Side-chain replacements in a minibinder for a DNA methyltransferase

The target is methylated-DNA--[protein]-cysteine S-methyltransferase.

Target sequence: MARELRSKSFDEKVWLKLKEIPYGRVTTYKAIAIALGKPNAARAVGNACRKNPSAPDVPCHRVVKSNGGLGGYAKGPKRKKLLLQSEGVEIKNGVVENFYKILLKPRHI

Starting binder: DTSEEMKRLRRELERIIREAKNKEEAEQRIKEVLKRKREEGGEDAEEIAEILMWPYMRYYPPLKKLLQQ

Backbone model:
């Protein structure tokens, strides 16, 4: 009971939002920050993603930059690229192809 | 790079998911495909096989349902 009443940390809130990103779709660090009510916290979202204790089950690899660039990943950028490609996300020159089509907006997270 | 190889392997694994009678058959056939990928080698063969194994083994029922739509 007391533990359930405790507010979750910022990192935990980020990880819960990551679980809402469907297979084969992506969102952005900014979109997660907006969805959490902290629109200026995109860098902190990135830090939370790098601390993800359950990658790839909690899918931080599905979070990319606002320009479609992949950004970082705890196990390196090559592994992030391969994980996204395994889900059918096309990537050319480090950028998600058809980005607008597979991008989730803040209201959908 | 790995883009075209990943697409070819994905298509093969997705076919297995659609055709297999159950999870056990799908897993066996997927393991055989990825074992051949490891044995043939190529750029990042071990990592590609490891990464492709994860979603197909972990999410079989939801993924099968998705691929049949």
């Amino acid at each position: 009971m007391a533990r359930e009443l405790r507010s979750k940390s910022f990192d935990e809130k980020v990880w819960l939002k990551l679980k809402e990103i469907p297979y084969g779709r992506v969102t952005t660090y900014k979109a997660i920050a907006i969805a959490l009510g902290k629109p200026n916290a995109a860098r902190a979202v990135g830090n939370a993603c790098r601390k993800n204790p359950s990658a790839p089950d909690v899918p931080c690899h599905r979070v990319v930059k606002s320009n479609g660039g992949l950004g970082g990943y705890a196990k390196g950028p090559k592994r992030k690229k391969l994980l996204l490609q395994s889900e059918g996300v096309e990537i050319k020159n480090g950028v998600v192809e058809n980005f607008y089509k597979i991008l989730l907006k803040p209201r959908h997270i | 790079d790995t883009s075209e190889e990943m697409k070819r392997l994905r298509r093969e694994l997705e076919r297995i998911i659609r055709e297999a009678k159950n999870k056990e058959e799908a897993e066996q056939r997927i393991k055989e495909v990825l074992k051949r990928k490891r044995e043939e080698g190529g750029e990042d063969a071990e990592e590609i096989a490891e990464i492709l194994m994860w979603p197909y083994m972990r999410y079989y029922p939801p993924l099968k349902k998705l691929l049949q739509q």

All structures and outcomes here are computed predictions, and none has been checked by experiment.

What happens when the binder's glutamate 50, which forms a salt bridge from helix 3 to the target's Arg79, changes to tyrosine? Predicted affinity falls sharply, and the model cannot place the binder reliably. A neutral ring probably cannot substitute for that charge pairing.

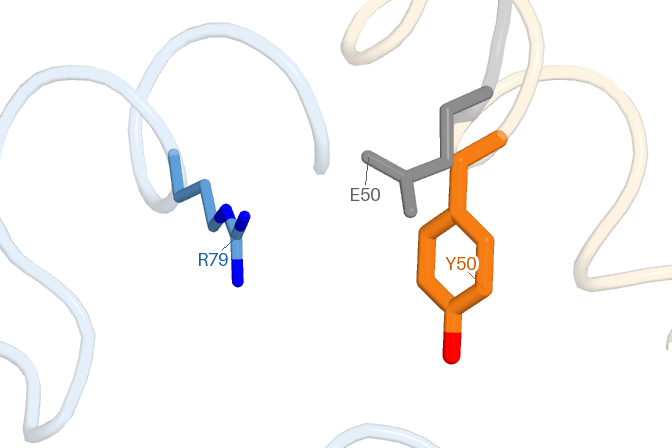
Binder glutamate 50 to tyrosine beside Arg79, with the old side chain gray, the new one orange and target residues blue. In every panel, a dashed line is a polar contact in that particular model; the text follows the consensus of the predictions, so the two can differ.

Further along helix 3, leucine 63 rests against the target's Tyr23, so what does phenylalanine do there? Predicted affinity is essentially unchanged, and Leu63 stays. The ring meets the same tyrosine, apparently gaining nothing from its extra size.

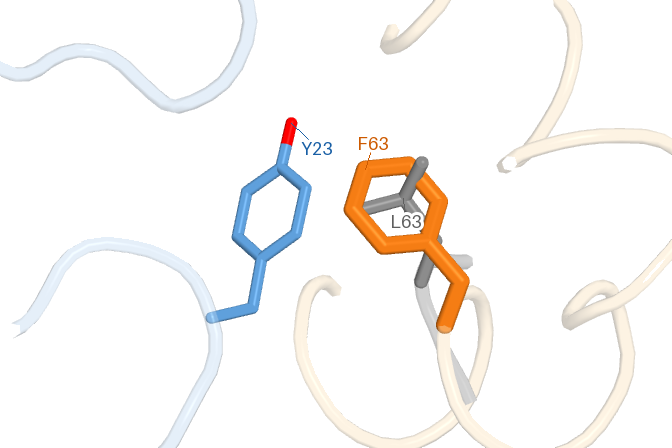
Binder leucine 63 to phenylalanine, near the target's Tyr23.

How about leucine 52 to tyrosine, where helix 3 lies against the target's Ser86? This variant is expected to be a weaker binder than the starting design. Its placement is uncertain, but the longer, more rigid side chain may crowd the space.

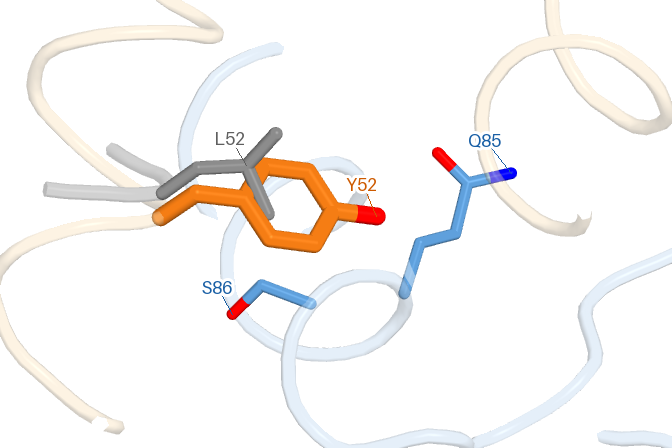
Binder leucine 52 to tyrosine, with the target's Gln85 and Ser86.

In helix 1, arginine 10 hydrogen-bonds to the backbone of the target's Ser86 and contacts Gly88. What follows from replacing it with asparagine? Predicted affinity falls, and no dependable binding geometry emerges. Asparagine can donate hydrogen bonds but is probably too short to make this one.

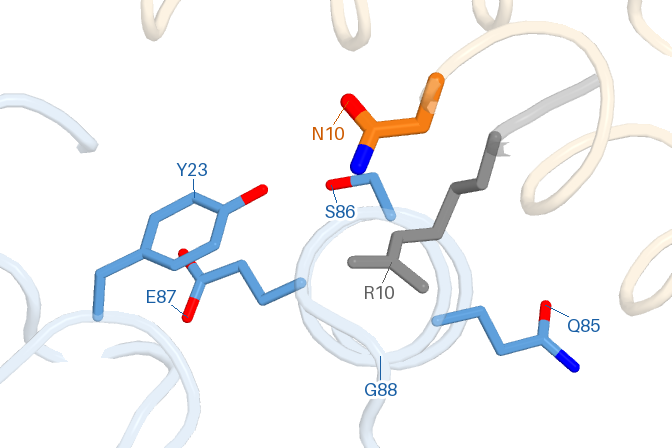
Binder arginine 10 to asparagine, with the target's Tyr23 and Gln85 through Gly88.

What does isoleucine 48 to valine do to helix 3, which touches the target's Leu82 at this point? A weaker binder is expected, with no clear docking arrangement. Losing even one carbon may loosen the hydrophobic packing.

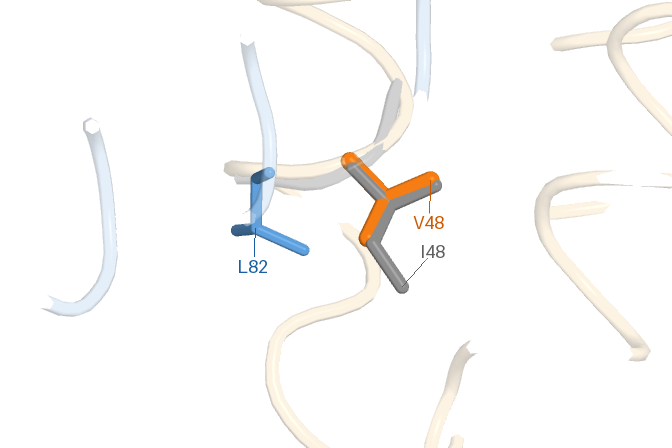
Binder isoleucine 48 to valine, beside the target's Leu82.

Methionine 6 in helix 1 lies across the target's Leu82, Gln85 and Ser86. How does threonine compare? Predicted affinity falls steeply, leaving the binder's position unresolved. Threonine is short, polar and less suited to helices, so it likely covers this patch poorly.

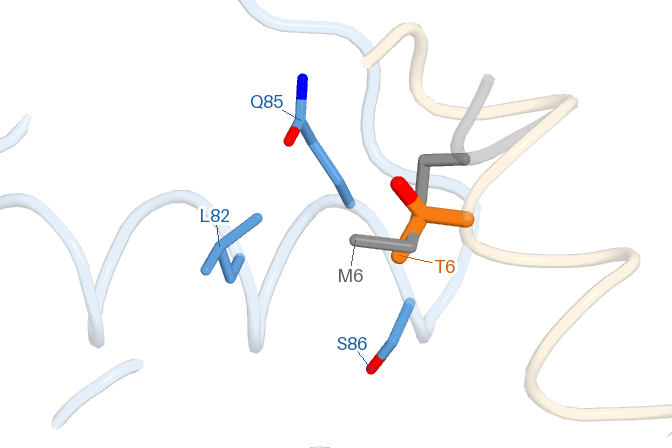
Binder methionine 6 to threonine, facing the target's Leu82, Gln85 and Ser86.

What about tryptophan 54 to histidine, replacing a helix 3 ring that leans on the target's Pro56 and Asp57 and hydrogen-bonds to the latter? Predicted affinity rises, and this variant becomes the running best. His54 keeps the hydrogen bond while giving up the packing. A compact polar ring may suit this acidic loop better.

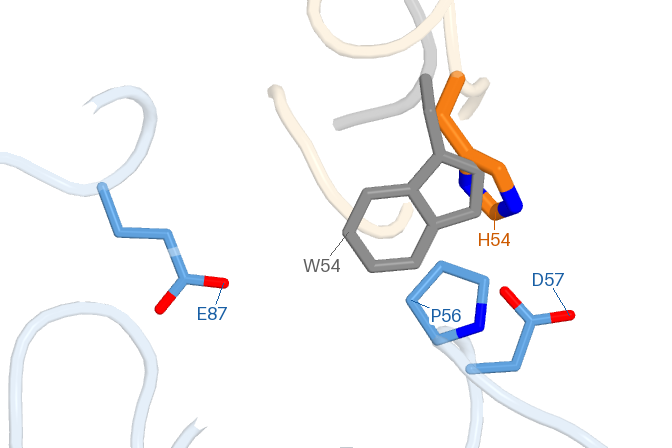
Binder tryptophan 54 to histidine, with the target's Pro56, Asp57 and Glu87.

Serine 3, early in helix 1, only grazes the target's Gln85. What does aspartate do in its place? The variant is expected to be a stronger binder than the running best, so Asp3 stays. It forms a salt bridge with the target's Lys81 and a hydrogen bond to Gln85. These seem to outweigh the contacts lost by the binder's Thr2 and the broken salt bridge between its Lys7 and the target's Glu90.

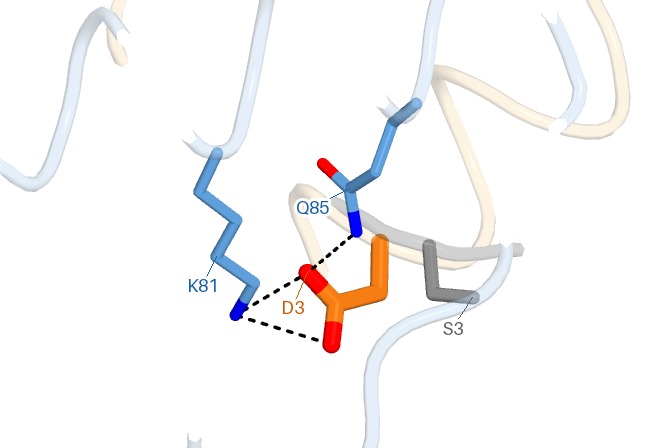
Binder serine 3 to aspartate, near the target's Lys81 and Gln85.

How do aspartate 1 to serine, methionine 6 to phenylalanine and histidine 54 to phenylalanine act together? Asp1 has no lasting target contact, Met6 covers the target's Leu82, Gln85 and Ser86, and His54 hydrogen-bonds to its Asp57. A much weaker binder is expected, and the modelled complex is unreliable. Phe6 may be too bulky and Phe54 cannot make that hydrogen bond, but the effects cannot be separated.

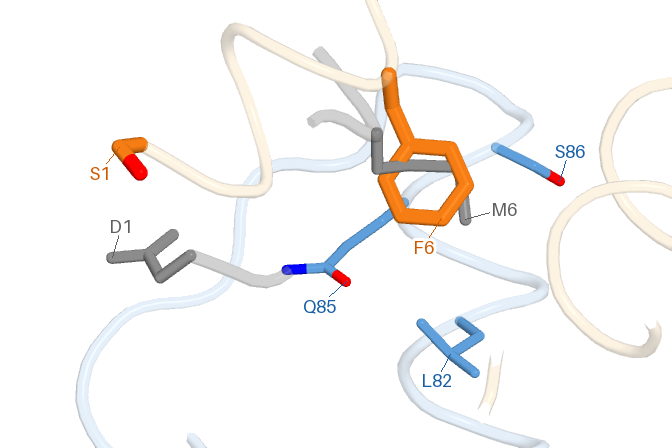
Binder methionine 6 to phenylalanine and aspartate 1 to serine, with the target's Leu82, Gln85 and Ser86.

Glutamate 47 in helix 3 pairs with the target's Arg79 and lies against Leu82. What if it becomes serine? Predicted affinity falls a long way, and the binder finds no convincing position. Serine removes both charge and length, and may leave this surface uncovered.

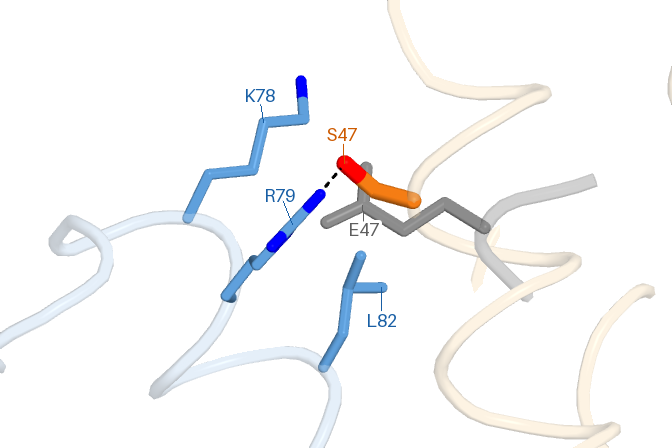
Binder glutamate 47 to serine, with the target's Lys78, Arg79 and Leu82.

What comes of changing proline 55, which touches the target's Tyr23 from within helix 3, to threonine? Predicted affinity rises, giving a new running best. Thr55 keeps that contact and also nestles against the target's Ser86, forming a hydrogen bond. The binder's Glu47 and Ile48 gain packing too, though Arg10 leaves the target's Gly88. The added hydroxyl likely helps, as may removing proline from a helix.

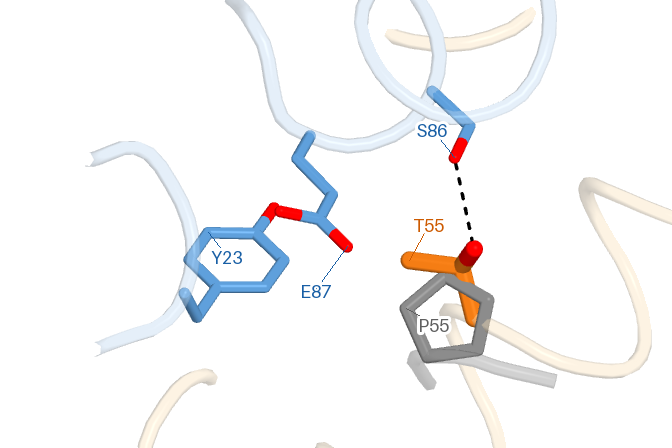
Binder proline 55 to threonine, with the target's Tyr23, Ser86 and Glu87.

Back at the contact with the target's Tyr23, what does leucine 63 to valine do? Predicted affinity holds about level, and the running best stands. Valine still reaches the ring, suggesting that this position accepts a range of hydrophobic sizes.

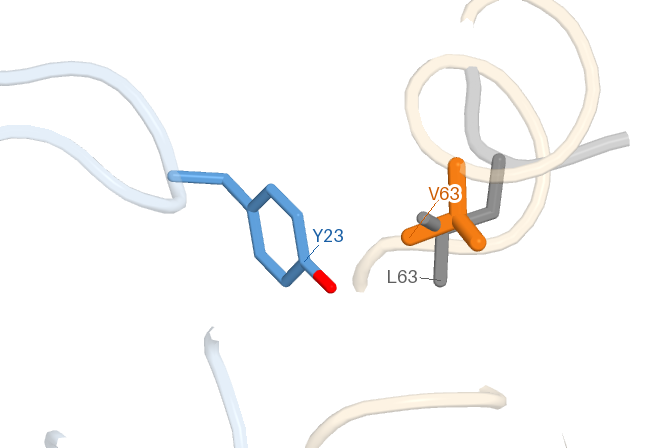
Binder leucine 63 to valine, beside the target's Tyr23.

Lysine 7 in helix 1 now just brushes the target's Glu90, so how does asparagine fare? It is expected to make a weaker binder. Asn7 skims the target's Gln85 instead, and although some contacts appear elsewhere, the binder's Arg10 loses its hydrogen bond and Asp44 and Glu47 lose packing. Asparagine's low helix propensity may unsettle the fit.

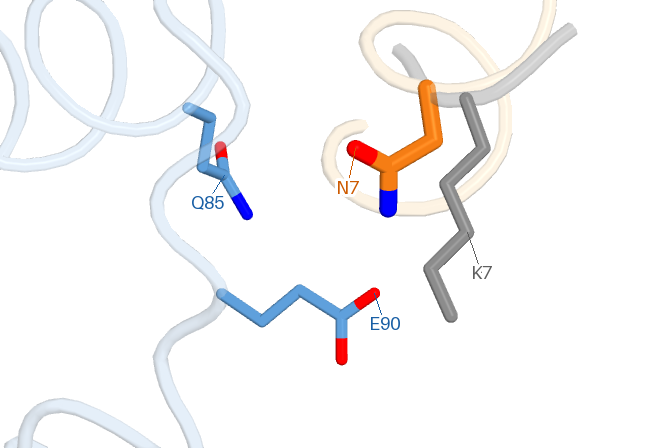
Binder lysine 7 to asparagine, with the target's Gln85 and Glu90.

What results from combining lysine 7 to glutamine, glutamate 47 to methionine and leucine 63 to isoleucine? The old residues respectively brush the target's Glu90, contact Arg79 and Leu82, and touch Tyr23. Predicted affinity rises, and all three carry forward. Gln7 makes no stable contact, Ile63 stays on Tyr23, and Met47 keeps the packing without the salt bridge to Arg79. The binder's Glu43 also pairs with the target's Lys78. No single replacement can be credited, but length may matter more than charge at position 47.

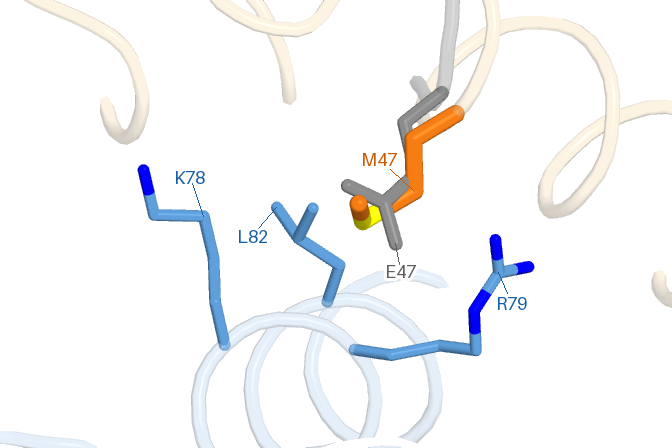
Binder glutamate 47 to methionine, facing the target's Lys78, Arg79 and Leu82.

And glutamate 50 to aspartate with arginine 58 to asparagine and isoleucine 63 to valine? In helix 3, Glu50 and Arg58 form salt bridges with the target's Arg79 and Asp57, respectively, while Ile63 meets Tyr23. Predicted affinity falls below the running best. Both bridges vanish, Val63 loses steady contact, and the binder's Glu43 and Asp44 lose contacts with the target's Lys78. Shorter reach is a plausible cause, though valine alone was tolerated earlier.

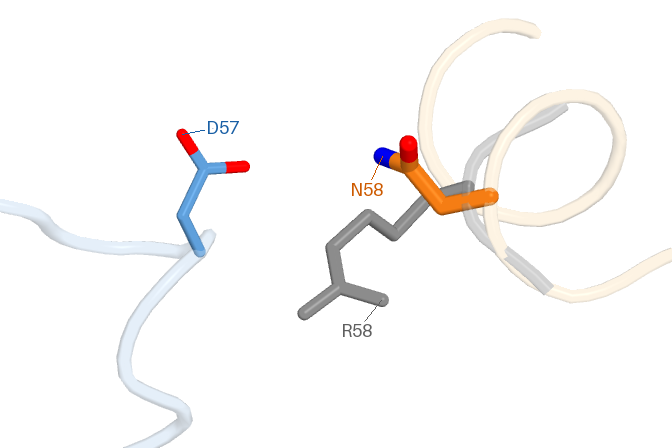
Binder arginine 58 to asparagine, near the target's Asp57.

What happens with methionine 6 to leucine, glutamate 32 to alanine and proline 62 to threonine? Met6 currently touches the target's Leu82 and Ser86, while Glu32 in helix 2 and Pro62 in helix 3 make no persistent contact. A stronger binder is expected, and the replacements are kept. Leu6 sits on the target's Leu82 and Gln85, Thr62 reaches Tyr23, and Ala32 stays clear. The binder's Thr2 and Met47 gain packing, Ile48 and Leu52 lose theirs, and Arg58 loses its salt bridge. Better coverage of the target's Leu82 and Tyr23 may help, though no replacement was tested alone.

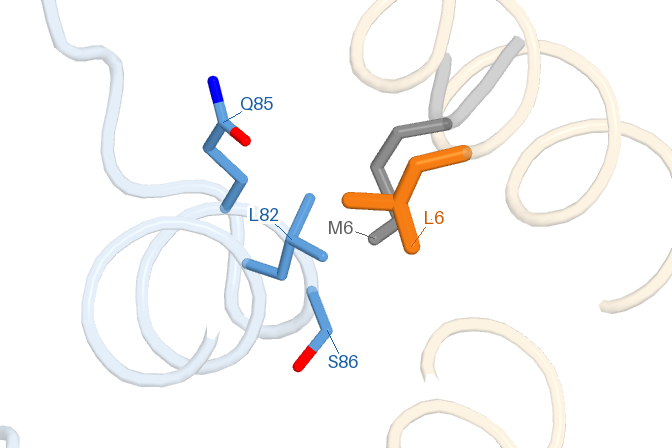
Binder methionine 6 to leucine, with the target's Leu82, Gln85 and Ser86.

That variant is the overall best, with a confidently modelled interface and far higher predicted affinity than the start.

Final binder: DTDEELQRLRRELERIIREAKNKEEAEQRIKAVLKRKREEGGEDAEMIAEILMHTYMRYYPTIKKLLQQ

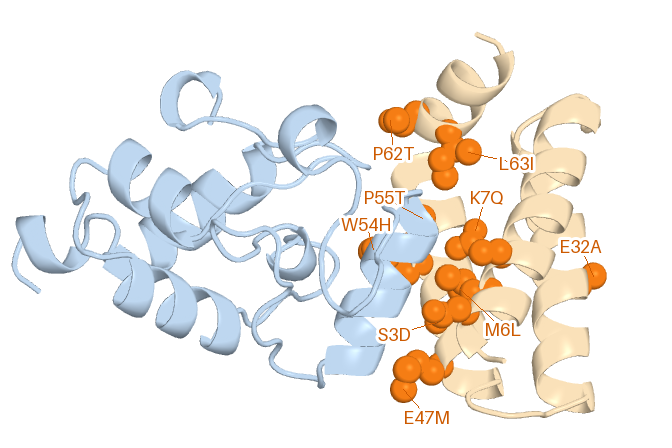
The final complex, with the target pale blue, the binder pale orange and side chains that differ from the start as orange spheres.

The predictions favor a binder that covers the target's Leu82 and neighbouring helical surface with medium-to-long nonpolar side chains, here Leu6, Met47 and Ile51. Around them, the binder's Asp3 pairs with the target's Lys81, Glu43 and Asp44 with Lys78, and Glu50 with Arg79. The target's Ser86 takes hydrogen bonds from the long Arg10 and the hydroxyl of Thr55, while its Pro56 and Asp57 suit a small polar ring at binder position 54. The binder's Tyr59, Thr62, Ile63 and Leu66 gather around the target's Tyr23, with some freedom of size at 63.

The predictions disfavor short replacements at binder positions 6, 10, 47 and 48, tyrosine at 50 or 52, and asparagine at 7.